Biochemist: The target is a GST C-terminal domain-containing protein from Paracoccaceae.

Target sequence: MDARINFVLTELEAPLWMAARHSFVLPEDRRHPEIKPWLKDDFRDAGQRFTRLLDGAQFLAGDTFTIADIVAGHTIGWSIVAKFDPSDELKAYLRNLSDRPAWQRARAD

Starting nanobody, numbered sequentially: QVQLVESGGGLVQPRGSLRLSCAASGFTSDIYHMSWYRQAPGKEREMVSTIRILSGSTNYSDSVKGRFTISRDNAKNTVYLHMNSLKPEDTAVYYCNAIGMLGSPWGQGTQVTVSS

Structural biologist: All structures and outcomes here are computed, and none has been checked by experiment.

Biochemist: What does L54R+G103P do? In CDR2, L54 only grazes target E11, and in CDR3, G103 brushes target H22, L26 and R30.

Structural biologist: Predicted binding is stronger, so this becomes the baseline. R54 forms a salt bridge with target E11 and lies against F7, while P103 rests on target L26 and R30. Either the charge pairing or the added packing could explain the gain.

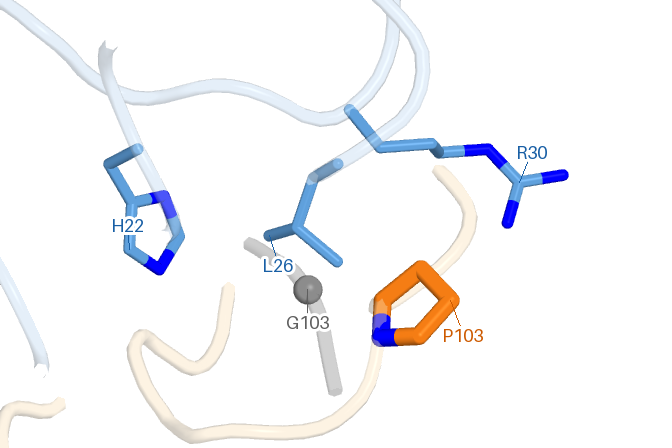
G103P near target H22, L26 and R30, with old side chains gray, new ones orange and target residues blue. In every panel, a dashed line is a polar contact in that particular model; a bond that most other predictions lack is treated as absent in the text.

Biochemist: And R52H+P103L? R52 in CDR2 has its own salt bridge to target E11, and P103 touches target L26 and R30.

Structural biologist: Predicted affinity falls sharply, and no reliable pose emerges. Histidine is shorter than arginine and mostly neutral, so it probably cannot keep that bridge, though the leucine may contribute.

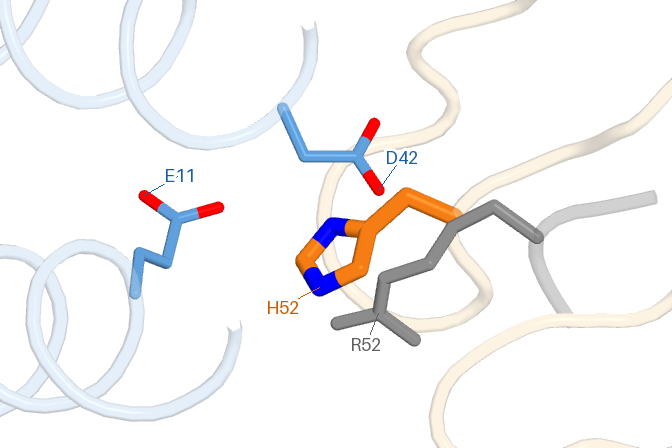
R52H with target E11 and D42.

Biochemist: N59I+P105R replaces a CDR2 asparagine that touches and hydrogen-bonds to target W38, plus a CDR3 proline that skims target R30. What happens?

Structural biologist: It is predicted to bind far worse, with its placement uncertain. Isoleucine has no side-chain hydrogen bond to offer, and the new arginine might repel target R30.

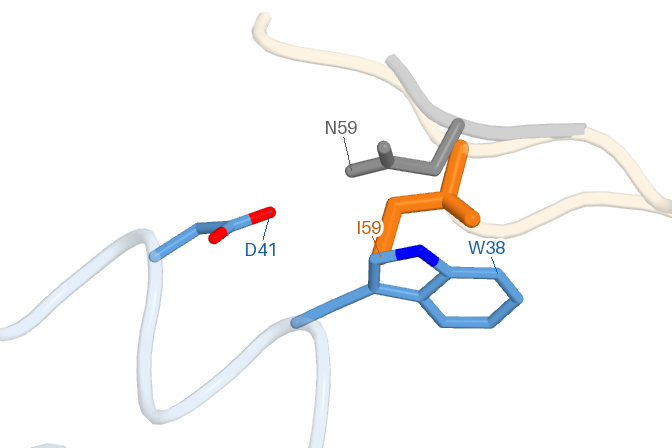
N59I, laid onto the baseline pose, with target W38 and D41.

Biochemist: In N97S+I99H, both sites are in CDR3. N97 hydrogen-bonds to target H32, and I99 nestles among target H22, H32 and I35.

Structural biologist: The mutant scores far below the baseline, and the model cannot dock it convincingly. Serine may be too short for the bond, and polar histidine may fit poorly where isoleucine sits.

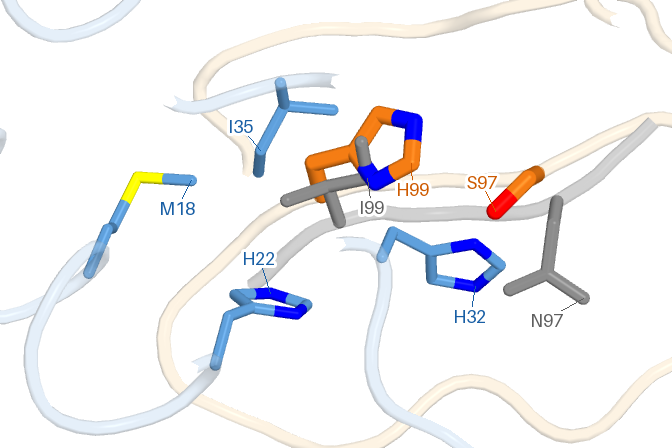
I99H and N97S with target M18, H22, H32 and I35.

Biochemist: What about Y32F+N59M+P103S? Y32 in CDR1 contacts target A14, P15, M18 and L39 and hydrogen-bonds to D42. N59 meets target W38, and P103 meets target L26 and R30.

Structural biologist: Predicted binding is much weaker, without a trustworthy pose. Phenylalanine lacks the hydroxyl that bonds to target D42, a plausible cost, but three simultaneous mutations leave the cause open.

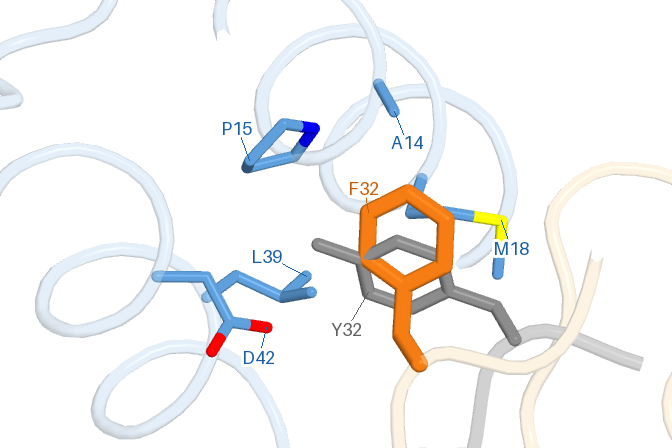
Y32F with target A14, P15, M18, L39 and D42.

Biochemist: N59R+P103G changes the asparagine bonded to target W38 and returns the proline beside target L26 and R30 to glycine. How does it fare?

Structural biologist: Predicted affinity rises, making this the baseline, with L54R retained. R59 stays against target W38 and adds a salt bridge to D41, while binder H33, S35 and Y37 also close around that tryptophan. G103 makes only slight contact, so the proline is dispensable here, and the arginine's reach and charge likely help.

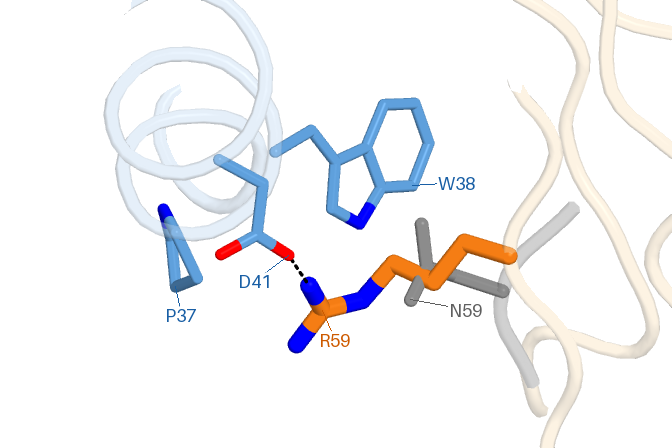
N59R with target P37, W38 and D41.

Biochemist: How about T50N+M101L? T50 in CDR2 touches target W38. M101 in CDR3 lies along target M18 and R21, its backbone bonded to R21.

Structural biologist: This one is predicted to bind worse. Both replacements keep those contacts, but binder H33 and S35 lose touch with target W38, and binder I99 with target H32. The new shapes may disturb neighboring packing.

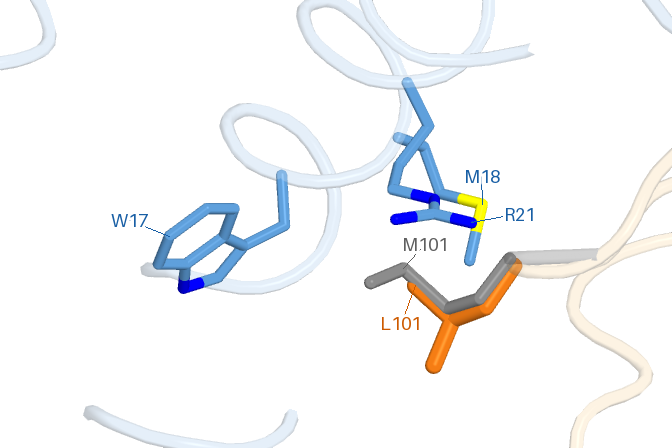
M101L with target W17, M18 and R21.

Biochemist: H33G+M101L changes the same methionine along with H33 in CDR1, which touches target W38 and hydrogen-bonds to D42. The result?

Structural biologist: It scores below the baseline. The pose shifts, G33 makes no lasting contact, and L101 keeps the backbone bond to target R21 but no longer packs against it. Removing the histidine ring probably loosens the hold around target W38, although the leucine may share the blame.

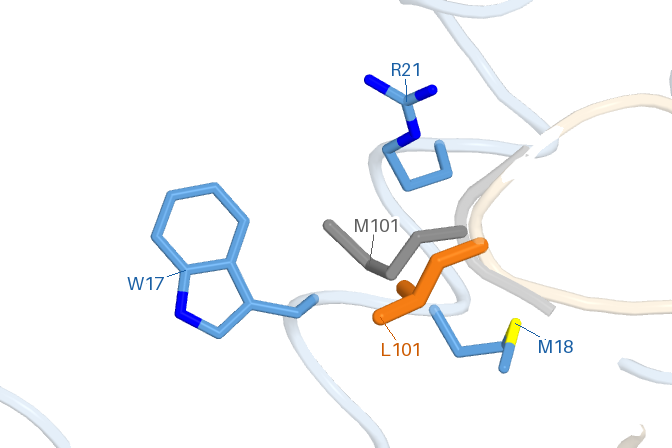
M101L with target W17, M18 and R21.

Biochemist: Take Y32K+M101Y. Y32 covers target A14, M18 and L39 and bonds to D42, while M101 lies against target M18 and R21.

Structural biologist: The pair is predicted to destabilize the complex severely, and no dependable pose remains. Lysine could pair with target D42 but would replace the ring's hydrophobic cover poorly. Tyrosine may also be too rigid for the methionine's place.

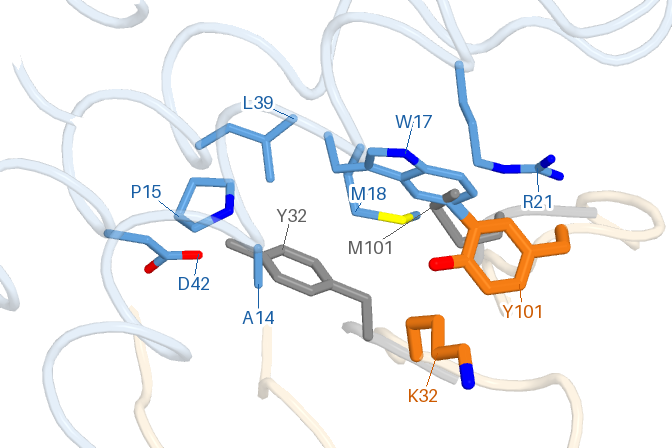
M101Y and Y32K with target A14, P15, W17, M18, R21, L39 and D42.

Biochemist: And R54F+M101E? R54 runs along target F7 and T10 and pairs with E11, and M101 again starts against target M18 and R21.

Structural biologist: Predicted binding is weaker. F54 finds no stable contact. E101 hydrogen-bonds to target W17 and stays on R21, but leaves M18. That new bond apparently cannot repay the lost salt bridge and hydrophobic contact.

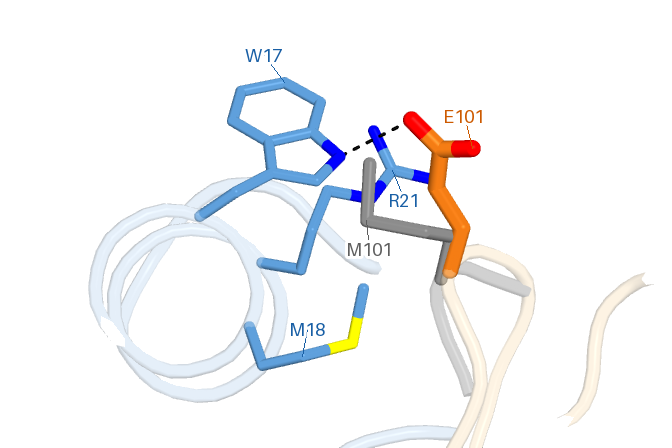
M101E with target W17, M18 and R21.

Biochemist: What follows from T50I+R59S+N97L? T50 and R59 touch target W38, R59 pairs with target D41, and N97 bonds to target H32.

Structural biologist: There is a large fall in predicted affinity. I50 and S59 still touch target W38, and L97 touches target H32, but the salt bridge and hydrogen bond disappear, as does the bond from binder Y32 to target D42. Packing alone seems a poor substitute for these polar links.

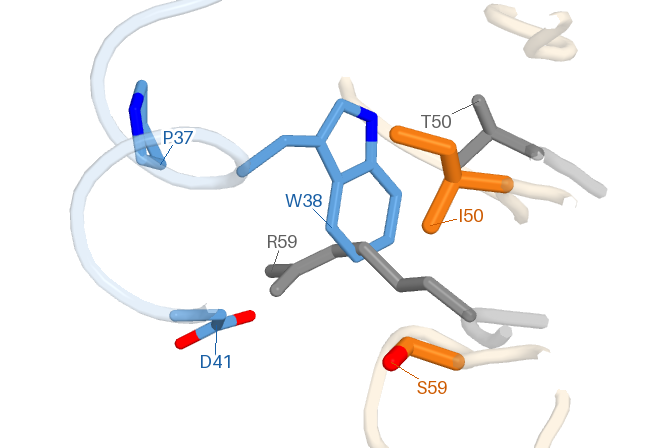
R59S and T50I with target P37, W38 and D41.

Biochemist: In S35G+L102Y, S35 of CDR1 rests against target W38, while L102 of CDR3 only brushes target R21, L26 and R30.

Structural biologist: The mutant is predicted to bind much worse. G35 has no persistent contact, and Y102 remains peripheral. Binder H33 loses target W38, and framework Y37 loses target H32. Removing the serine side chain may unsettle this cluster.

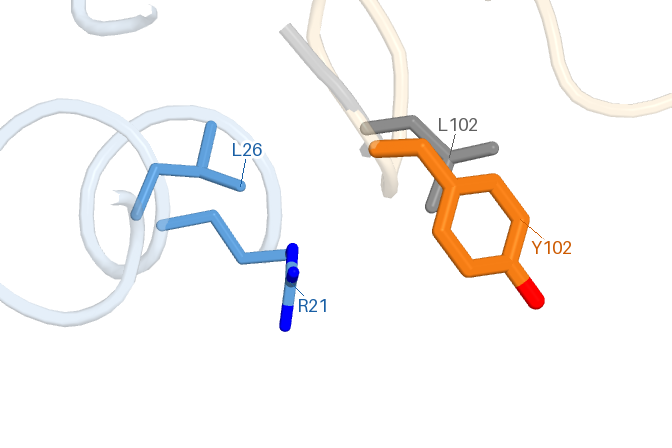
L102Y with target R21 and L26.

Biochemist: What about R59G+S104E? R59 engages target W38 and D41. S104 in CDR3 bonds backbone to backbone with target R30, and touches and hydrogen-bonds to H32.

Structural biologist: It scores far below the baseline, with no credible pose. Glycine cannot form the salt bridge, and glutamate may be too large for the serine's spot.

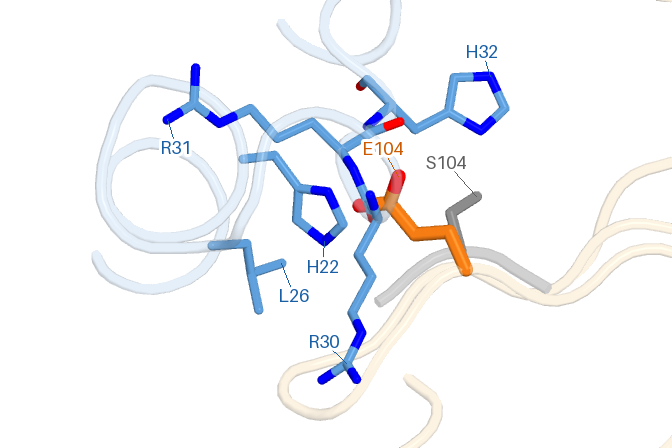
S104E, laid onto the baseline pose, with target H22, L26, R30, R31 and H32.

Biochemist: N97D+L102W alters the asparagine bonded to target H32 and the leucine skimming target R21, L26 and R30. What comes of that?

Structural biologist: Predicted binding is far weaker. D97 keeps the bond and W102 hardly engages, so their own contacts don't explain it. Elsewhere, binder H33 and S35 lose target W38, and binder Y37 loses its bond to target H32, suggesting an indirect disturbance.

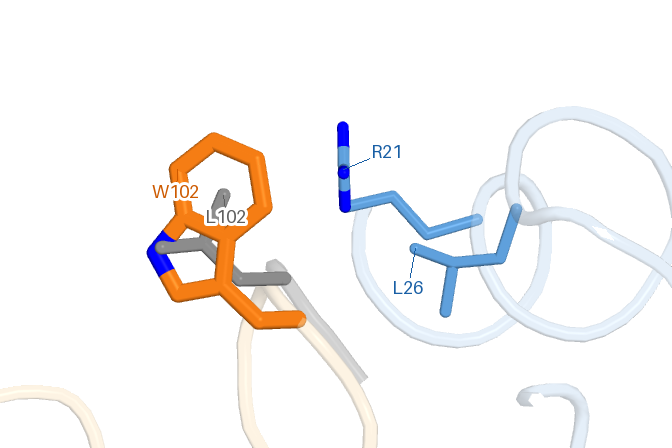
L102W with target R21 and L26.

Biochemist: And H33F+R59N+G100D? H33 and R59 both touch target W38 and link to target D42 and D41, respectively. In CDR3, the G100 backbone bonds to target H22.

Structural biologist: Predicted affinity falls steeply, and the binding geometry is unresolved. Phenylalanine cannot make the histidine's hydrogen bond, nor asparagine the salt bridge, which may loosen the hold on the acidic patch. The aspartate's role cannot be separated.

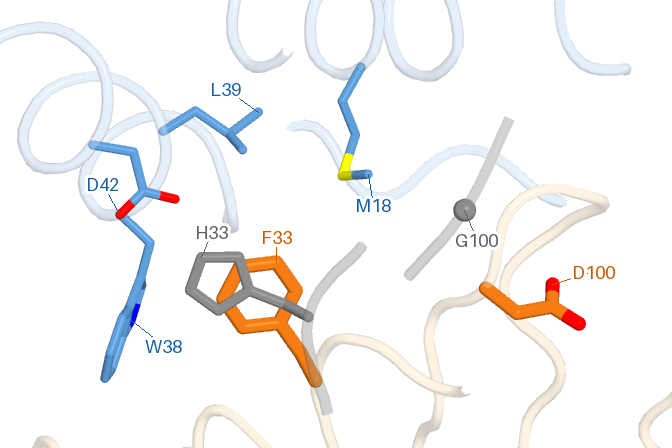
H33F and G100D with target M18, W38, L39 and D42.

Biochemist: How does S35N+S55T+G100D do? S35 touches target W38, S55 in CDR2 grazes target E11 and R49, and G100 makes its backbone bond to target H22.

Structural biologist: The combination is predicted to stabilize the complex and becomes the baseline. N35 keeps target W38, T55 now lies against target E11, and D100 preserves the backbone bond. Binder I99 gains contact with target W38 as R59 gives it up. Snugger packing may explain the gain, though no mutation is isolated. Aspartate at 100 is evidently tolerated here.

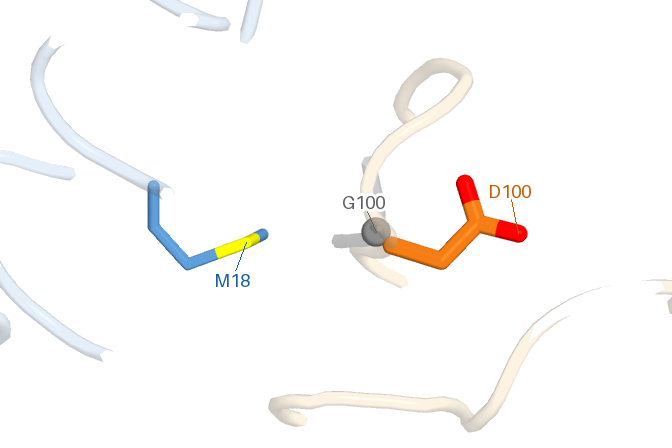
G100D with target M18.

Biochemist: Which design is best overall?

Structural biologist: That one, carrying S35N+L54R+S55T+N59R+G100D. It is predicted to bind far better than the starting nanobody, with a confidently modelled interface.

Final sequence: QVQLVESGGGLVQPRGSLRLSCAASGFTSDIYHMNWYRQAPGKEREMVSTIRIRTGSTRYSDSVKGRFTISRDNAKNTVYLHMNSLKPEDTAVYYCNAIDMLGSPWGQGTQVTVSS

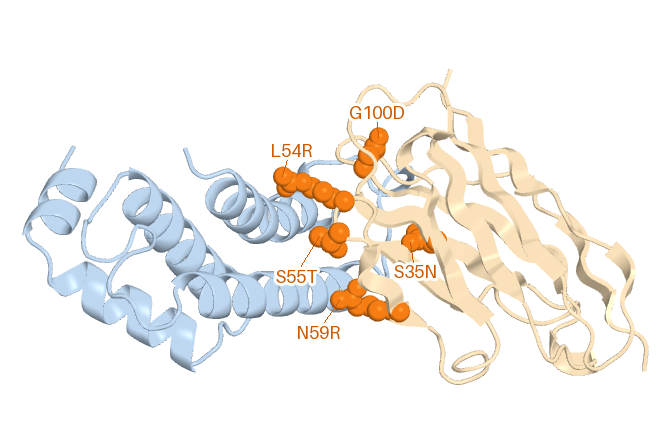
The whole final complex, with the target pale blue, the binder pale orange and side chains differing from the start as orange spheres.

Biochemist: So what does this target want from a binder?

Structural biologist: The predictions favor long, positive side chains facing its acidic helical surface. Binder R52 and R54 pair with target E11, and binder R59 with target D41, D42 and D45. Binder Y32 and H33 supply rings that both pack and hydrogen-bond to target D42. Target W38 is enclosed by binder H33, N35, Y37, M47, T50 and I99.

In CDR3, the predictions favor hydrophobic I99 against target H22, H32 and I35, and flexible M101 along target W17, M18 and R21. Small polar N97 and S104 bond to target H32, and the loop's backbone bonds to target R21, H22 and R30.

They argue against giving up the salt bridges, replacing polar links with plain hydrophobic contact, putting glycine beside target W38, or adding large aromatics at binder 101 and 102. Since mutations always come in groups, these single-position preferences remain inferences.